# A nanobody against a YdhG-like protein

The target is a bacterial YdhG-like domain-containing protein.

Target sequence: MWKSPNCGREFKNINQSHYCGKKPATIDEYILTQDEEKRADLLEVRRILKAALPDAEERISWSMPTYWKSHNICHFAASKNHIGFYPGSEAVAAFADELQQYSTDKGTIRIPYGKIDADLIGKIAKWCLETDHHA

Starting nanobody, numbered sequentially along the chain: QVQLQESGGGLVQAGGSLRLSCAASRSIDSFANMNWYRQPPGMQRELVATIHMMGVTNYADSVKGRFTISRDRARNTVYLQMNSLKPEDTGVYYCNAEEEIDGSGDYIDYWGQGTQVTVSS

The two are predicted to dock like this:
């Protein structure tokens, strides 16, 4: 008898592949799994994105808070020293001049805790929706 | 239907280093997370390190600063670089991959067979 360390369910075989549904199901649940000192900034990013995307659905996709309307618009996730904002590679390229204050990579914007530019993040999120880009 | 094959375990003296590899039979870009777990002798399996599909890494407190998870997308391989090894790092190390089910937030959980790491004092 083997107990999955991920979901706690028991199986006959060691390391048995199985459906596992124990991950956070909502952005609220996701934020509660994060260190307390990170939560204020995570809530602020959520607030910005909800305001920018009032008709988008909040969900968890790819283990990340996600805004969805017909497809994934953008994601965000907590890291040790920053919040990752993931609007997709086209968005990062389109806003490259305005993103010089942040470290970026293809599809990735790294927002240090305490350094959230609310107007910029909201602008990028709206751009993603308006241009029908996938995140 | 995913196969994960660990390698790189062995016997090493305290203070030494090892690098574990986990080769996946499918593109590792198809997984939301890839993880290393370990099972010390007589103990429950515990999470050691995670690499998320977007490259975010997380570590158990007991290994922070000593272990590094990384990946090579071209080789569909995830690595665990283990430095400054201690006897308490002894155990079977397992690779684990999480495949998201179609936007639901649920996932299929795949496991490797494990590779033994023994750290002698």
């Amino acid at each position: 008898m083997w107990k999955s360390p991920n979901c706690g369910r028991e199986f006959k075989n060691i390391n048995q592949s199985h459906y596992c549904g124990k991950k956070p199901a909502t952005i609220d649940e996701y934020i509660l799994t994060q260190d307390e000192e990170k939560r204020a900034d995570l809530l602020e990013v959520r607030r910005i994105l909800k305001a920018a995307l009032p008709d988008a659905e909040e969900r968890i996709s790819w283990s990340m808070p996600t805004y969805w309307k017909s497809h994934n618009i953008c994601h965000f996730a907590a890291s040790k020293n920053h919040i990752g904002f993931y609007p997709g590679s086209e968005a990062v390229a389109a806003f490259a001049d305005e993103l010089q204050q942040y470290s970026t990579d293809k599809g990735t914007i790294r927002i240090p805790y305490g350094k959230i530019d609310a107007d910029l993040i909201g602008k990028i999120a709206k751009w993603c929706l308006e241009t029908d880009h996938h995140a | 239907q995913v196969q994960l094959q660990e390698s790189g375990g062995g016997l090493v003296q305290a203070g030494g280093s090892l690098r574990l590899s986990c080769a996946a039979s499918r593109s590792i870009d198809s997984f939301a997370n890839m993880n290393w777990y370990r099972q010390p002798p007589g103990m429950q399996r515990e999470l050691v390190a995670t690499i998320h599909m977007m490259g975010v890494t997380n570590y158990a407190d007991s290994v922070k600063g000593r272990f590094t998870i990384s990946r090579d997308r071209a080789r569909n391989t995830v690595y665990l670089q283990m430095n400054s090894l201690k006897p308490e790092d002894t155990g079977v190390y397992y690779c684990n991959a999480e495949e998201e089910i179609d936007g639901s937030g649920d996932y299929i959980d795949y496991w490797g067979q494990g590779t033994q790491v023994t750290v002698s004092s």

Nothing here has been measured: the structures and the effects on binding are all computed predictions.

## CDR3 and CDR2 position 53

With p.Asp109Glu in place, the binder is predicted to underperform its parent. In CDR3, Asp109 hydrogen-bonds to the target's Asn6, rests against Cys20 and pairs backbones with His18. The mutant cannot be placed reliably. Glutamate keeps the charge, so its extra length may be the trouble.

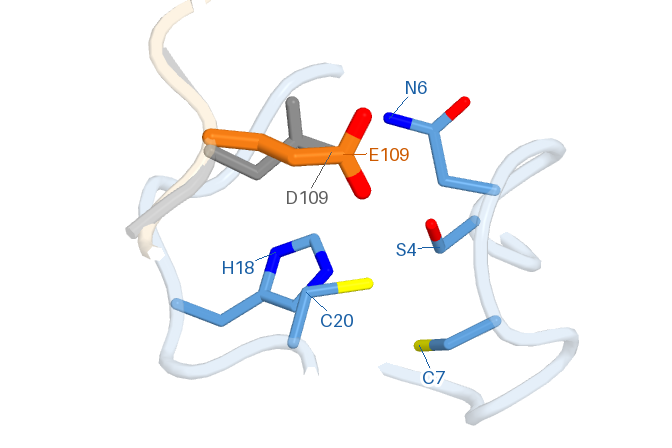
Binder p.Asp109Glu overlaid on the parent's pose near target Asn6, His18 and Cys20, with the old side chain gray, the new one orange and target residues blue. Throughout, dashed lines are the polar contacts of just the one model drawn; the text counts only contacts that most of the models share.

As long as p.Met53Ile + p.Asp102Gly is included, the binder is expected to outbind its parent. CDR2 position 53 lies against the target's Trp62 either way, and CDR3 position 102 has no stable partner before or after. A stiffer hydrophobic side chain might suit the indole, or glycine might relax the loop, but the contacts do not decide it. This mutant becomes the parent.

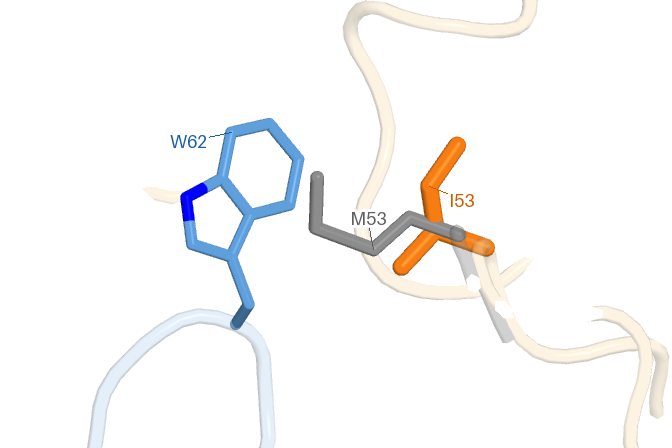
Binder p.Met53Ile beside target Trp62.

The p.Asp109Leu mutation weakens predicted affinity. Leucine still touches the target's Asn6, His18 and Cys20 and keeps the backbone pairing, but it cannot hydrogen-bond to Asn6. Elsewhere, new backbone hydrogen bonds form, while binder Asn33 loses its bond to target Ser63 and binder Lys64 nears the like-charged target Lys80. Together with the glutamate result, this suggests that the site in this pose prefers a short polar side chain.

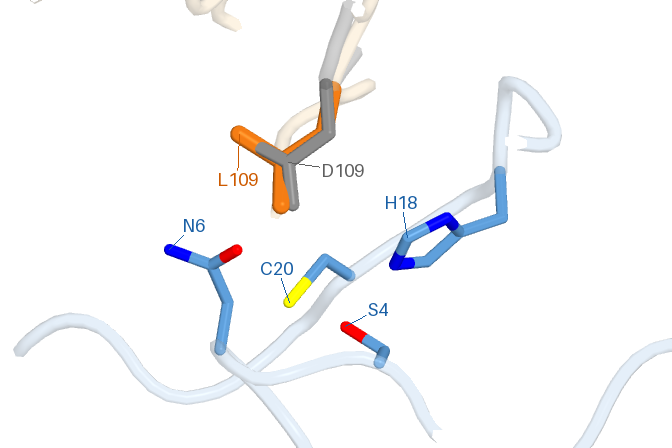
Binder p.Asp109Leu among target Ser4, Asn6, His18 and Cys20.

In silico, p.Asp106Tyr + p.Asp109Tyr should lower affinity sharply. The parent's Asp106 hydrogen-bonds to the target's Tyr19, while Asp109 holds Asn6. No dependable complex emerges with the tyrosines. Large rings may crowd these sites, though their effects cannot be separated.

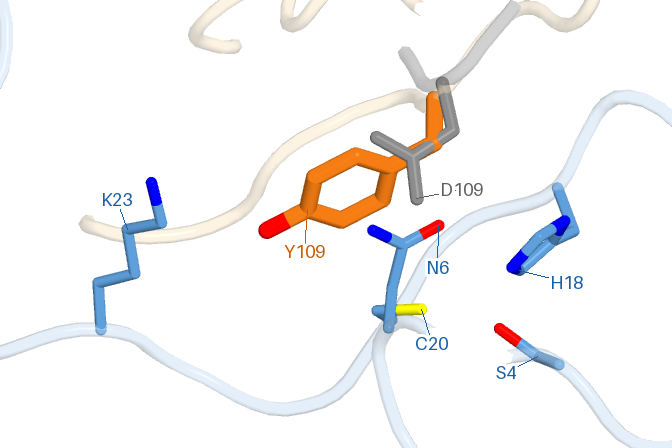
Binder p.Asp109Tyr near target Asn6, His18, Cys20 and Lys23.

If the binder carries p.Gly105Val + p.Asp106Thr, it is predicted to bind more strongly. Gly105 only grazes the target's Lys23 and Ile60, whereas Val105 rests on Glu10. Thr106 trades the aspartate's bond with target Tyr19 for contact with Met1 and Lys12.

The binder also moves. Its Tyr107 pairs backbones with target Glu10 and meets Phe11, while its framework Arg45 leaves target Trp2 and Pro5. The gain may come from this rearrangement as much as from either side chain. Both mutations are carried forward.

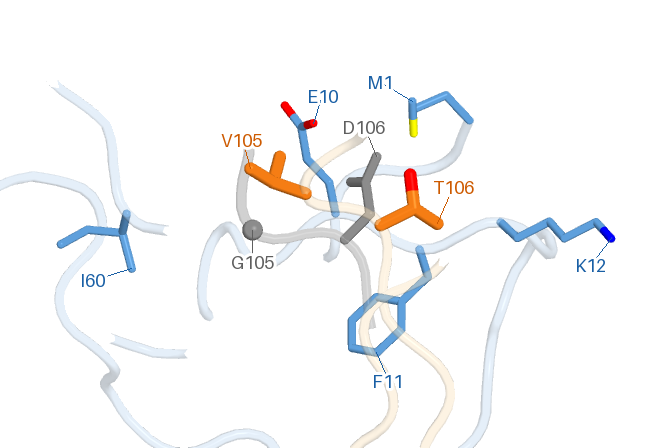
Binder p.Gly105Val + p.Asp106Thr, with the old binder overlaid on the new pose, near target Met1, Glu10, Phe11 and Lys12.

## Around the target's Lys23 and Ser79

When it comes to p.Glu98Asn + p.Asp109Leu, predicted binding gets much worse. In the parent's CDR3, Glu98 forms a salt bridge with the target's Lys23, and Asp109 now forms one with Arg9. Neither replacement is charged, which plausibly explains why the mutant finds no convincing position. Leu109 was already unfavorable in the earlier pose, so Asn98 cannot take all the blame.

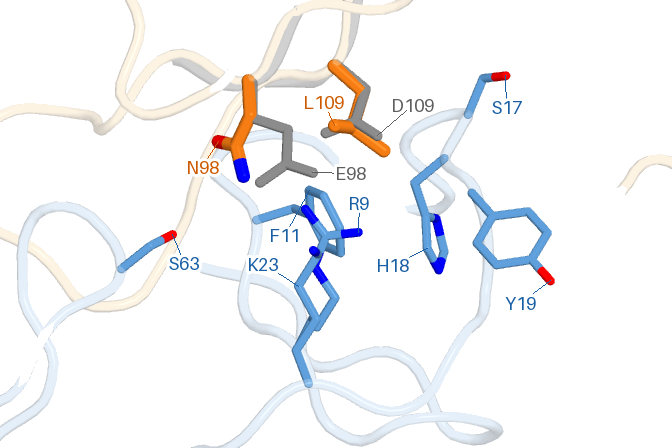
Binder p.Glu98Asn + p.Asp109Leu overlaid on the parent's pose near target Arg9, His18 and Lys23.

With p.Val56Ile in place, the binder is predicted to outbind its parent. Both versions of this CDR2 residue lean on the target's Ser79, and isoleucine's extra carbon may fill the space better.

The pose shifts again. Binder Val105 settles on target Ala25 and Ile60, a natural setting for a small hydrophobic group. Binder Tyr107 gives up target Glu10 and lies along Lys23, and binder Thr106 leaves target Met1. Some of the benefit may therefore arise far from the mutation. This is the new parent.

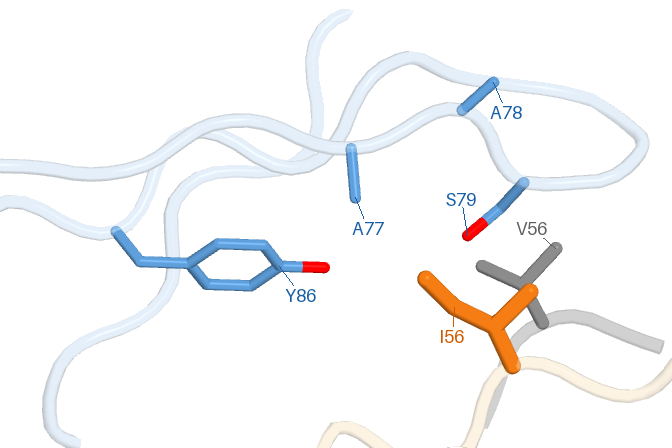
Binder p.Val56Ile beside target Ala77, Ala78, Ser79 and Tyr86.

As long as p.Glu98Pro is included, the binder is expected to fall far short of its parent. Proline cannot make the salt bridge to target Lys23, and the mutant's placement becomes uncertain. This isolates position 98 as important, although proline may distort the backbone as well as remove the charge.

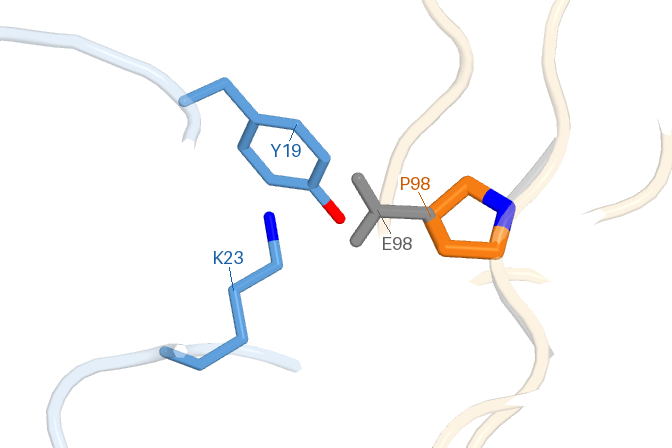
Binder p.Glu98Pro overlaid on the parent's pose near target Tyr19 and Lys23.

## The target's Trp62 loop and its neighbors

The pair p.Asp29Glu + p.Ile53Val leaves predicted affinity about as it is. CDR1 position 29 only brushes the target's Trp62 with either acid, and Val53 sits against that ring as isoleucine does. The pose shifts and binder Asp109 regains its salt bridge to target Arg9, without net benefit. These conservative changes seem tolerated together, but the parent is kept.

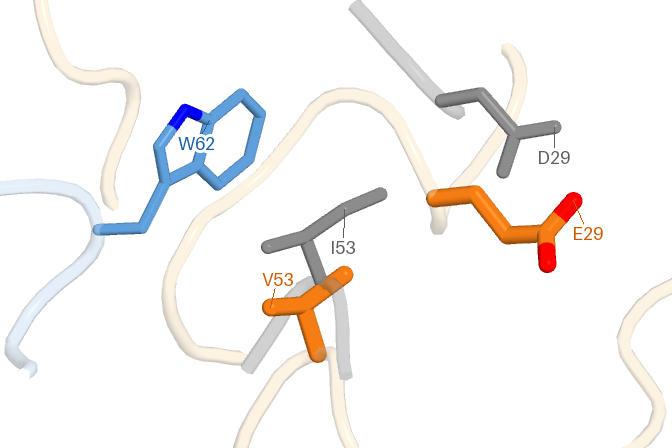
Binder p.Asp29Glu + p.Ile53Val around target Trp62.

In silico, p.Ala32Pro + p.Ile53Phe should lower affinity greatly. The parent's Ala32, in CDR1, and Ile53 both touch the target's Trp62, while the mutant has no trustworthy bound arrangement. Phenylalanine may be too bulky where methionine, isoleucine and valine fit, or proline may strain CDR1.

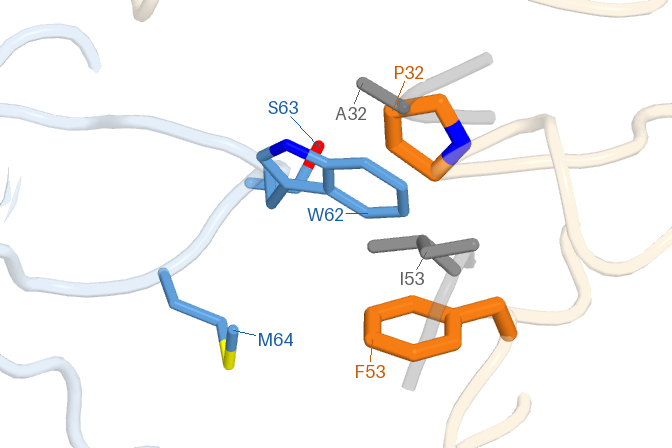
Binder p.Ala32Pro + p.Ile53Phe near target Trp62, Ser63 and Met64.

If the binder carries p.Ile56Asn + p.Tyr107Ile, it is predicted to bind far less strongly. Ile56 normally contacts the target's Ser79, and Tyr107 lies along Lys23 while hydrogen-bonding to the Ser63 backbone. The mutant cannot be positioned with confidence. It puts an amide in place of a hydrophobic side chain and removes the tyrosine's ring and hydroxyl, and either change could be costly.

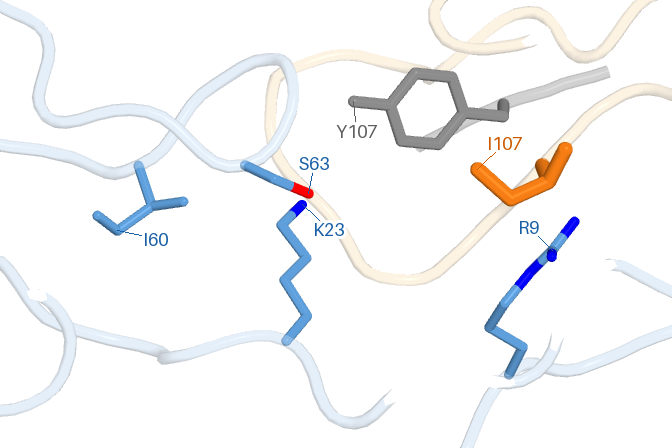
Binder p.Tyr107Ile near target Arg9, Lys23, Ile60 and Ser63.

As for p.Asn33Val + p.Met54Ile, modelled binding gets much worse, with no reliable complex to inspect. In CDR1, Asn33 hydrogen-bonds to the target's Ser63, which valine's side chain cannot do. In CDR2, Met54 reaches the target's Met64 and Tyr86, perhaps a difficult fit for the shorter, branched isoleucine. Either or both may be responsible.

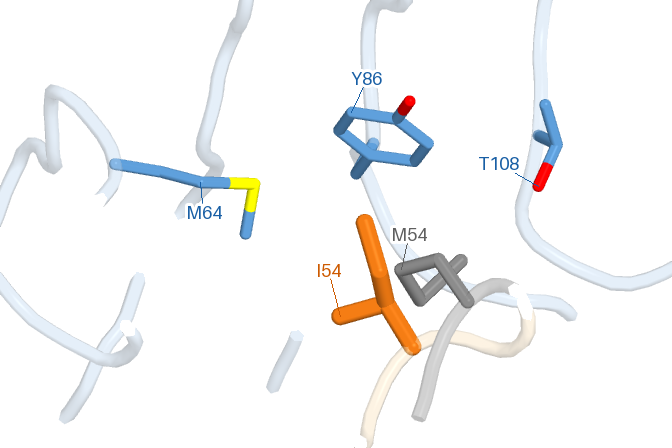
Binder p.Met54Ile near target Met64, Tyr86 and Thr108.

With p.Ala32Pro + p.Ile56Val in place, the binder is predicted to underperform its parent badly. Pro32 still touches the target's Trp62 and Val56 still touches Ser79. The pose moves, however, and contacts of the earlier Val56 design return, including the backbone pairing of binder Tyr107 with target Glu10. Undoing the isoleucine gain probably explains part of the loss. Pro32, present in both poor mutants that touch this position, is also suspect.

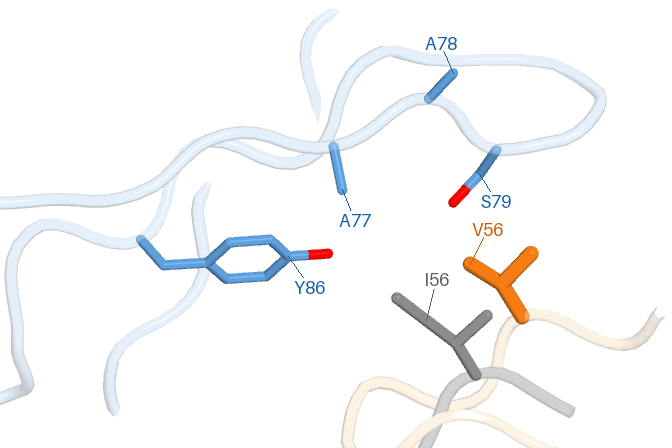
Binder p.Ile56Val beside target Ala77, Ala78, Ser79 and Tyr86.

As long as p.Ser30Tyr + p.Glu98Leu is included, the binder is expected to trail its parent by a wide margin. Ser30 in CDR1 only skims the target's Trp62, whereas Glu98 supplies the salt bridge to Lys23. No credible binding mode is found. Asparagine, proline and leucine at 98 all accompany large losses, so the missing carboxylate is the likelier cause, though Tyr30 may contribute.

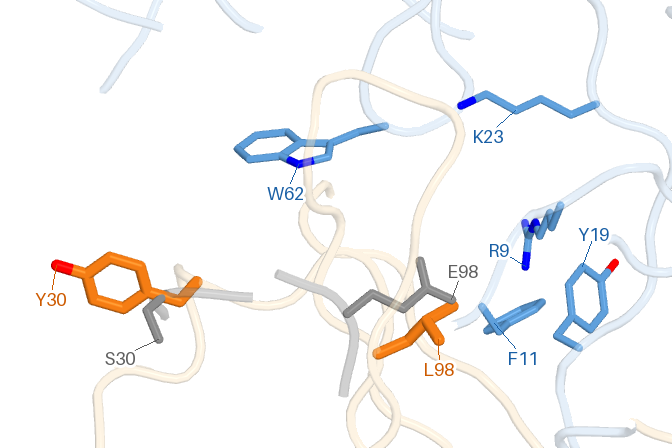
Binder p.Ser30Tyr + p.Glu98Leu near target Tyr19, Lys23 and Trp62.

The pair p.Asn33Tyr + p.Ile56Pro greatly weakens predicted affinity. Tyr33 lies against the target's Tyr19 and Ser63 but lacks the asparagine's hydrogen bond. Pro56 leaves target Ser79 and only grazes Tyr86. In the shifted pose, binder Glu98 pairs with target Arg9 and binder Val105 loses target Ala25. The new contacts apparently do not repay those lost, and neither mutation can be singled out.

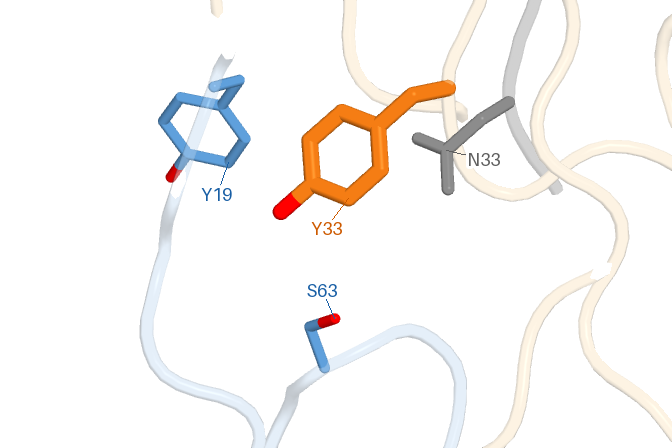
Binder p.Asn33Tyr beside target Tyr19 and Ser63.

## The whole interface

The best design carries p.Met53Ile + p.Val56Ile + p.Asp102Gly + p.Gly105Val + p.Asp106Thr. It is predicted to bind far better than the starting nanobody, with moderate confidence in the modelled interface.

Final sequence: QVQLQESGGGLVQAGGSLRLSCAASRSIDSFANMNWYRQPPGMQRELVATIHIMGITNYADSVKGRFTISRDRARNTVYLQMNSLKPEDTGVYYCNAEEEIGGSVTYIDYWGQGTQVTVSS

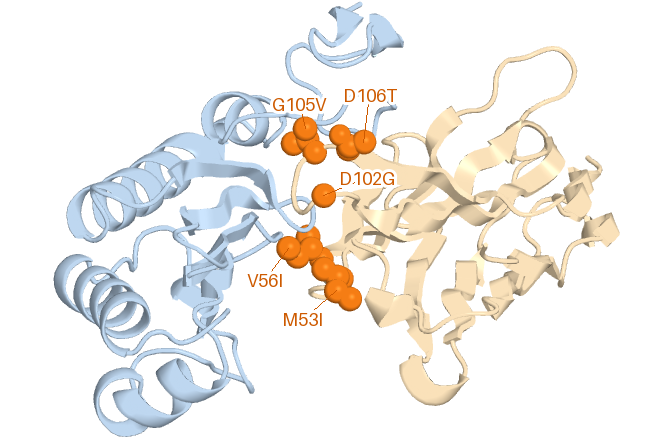
The final complex, with the target pale blue, the binder pale orange and side chains that differ from the start shown as orange spheres.

The predictions favor a binder that surrounds the target's Trp62 loop. Binder Ala32 and a modest aliphatic residue at 53 flank the indole, His52 and Glu100 hydrogen-bond to its backbone, and Asn33 bonds to target Ser63. His52 and Glu100 are never varied, so their importance is inferred from structure alone.

On one side, the models favor an acid at binder position 98 for target Lys23, with Tyr107 alongside and Val105 on target Ala25 and Ile60. On the other, they favor hydrophobic CDR2 side chains: Met54 against target Met64 and Tyr86, and isoleucine over valine at 56 against target Ser79.

The clearest changes to avoid are removing Glu98 and replacing Asp109, although the latter is tested only in earlier poses and has no steady contact in the final one. Prolines at 32 or 56, phenylalanine at 53 and the loss of Asn33, Met54 or Tyr107 also look unfavorable, but that evidence comes only from double mutants.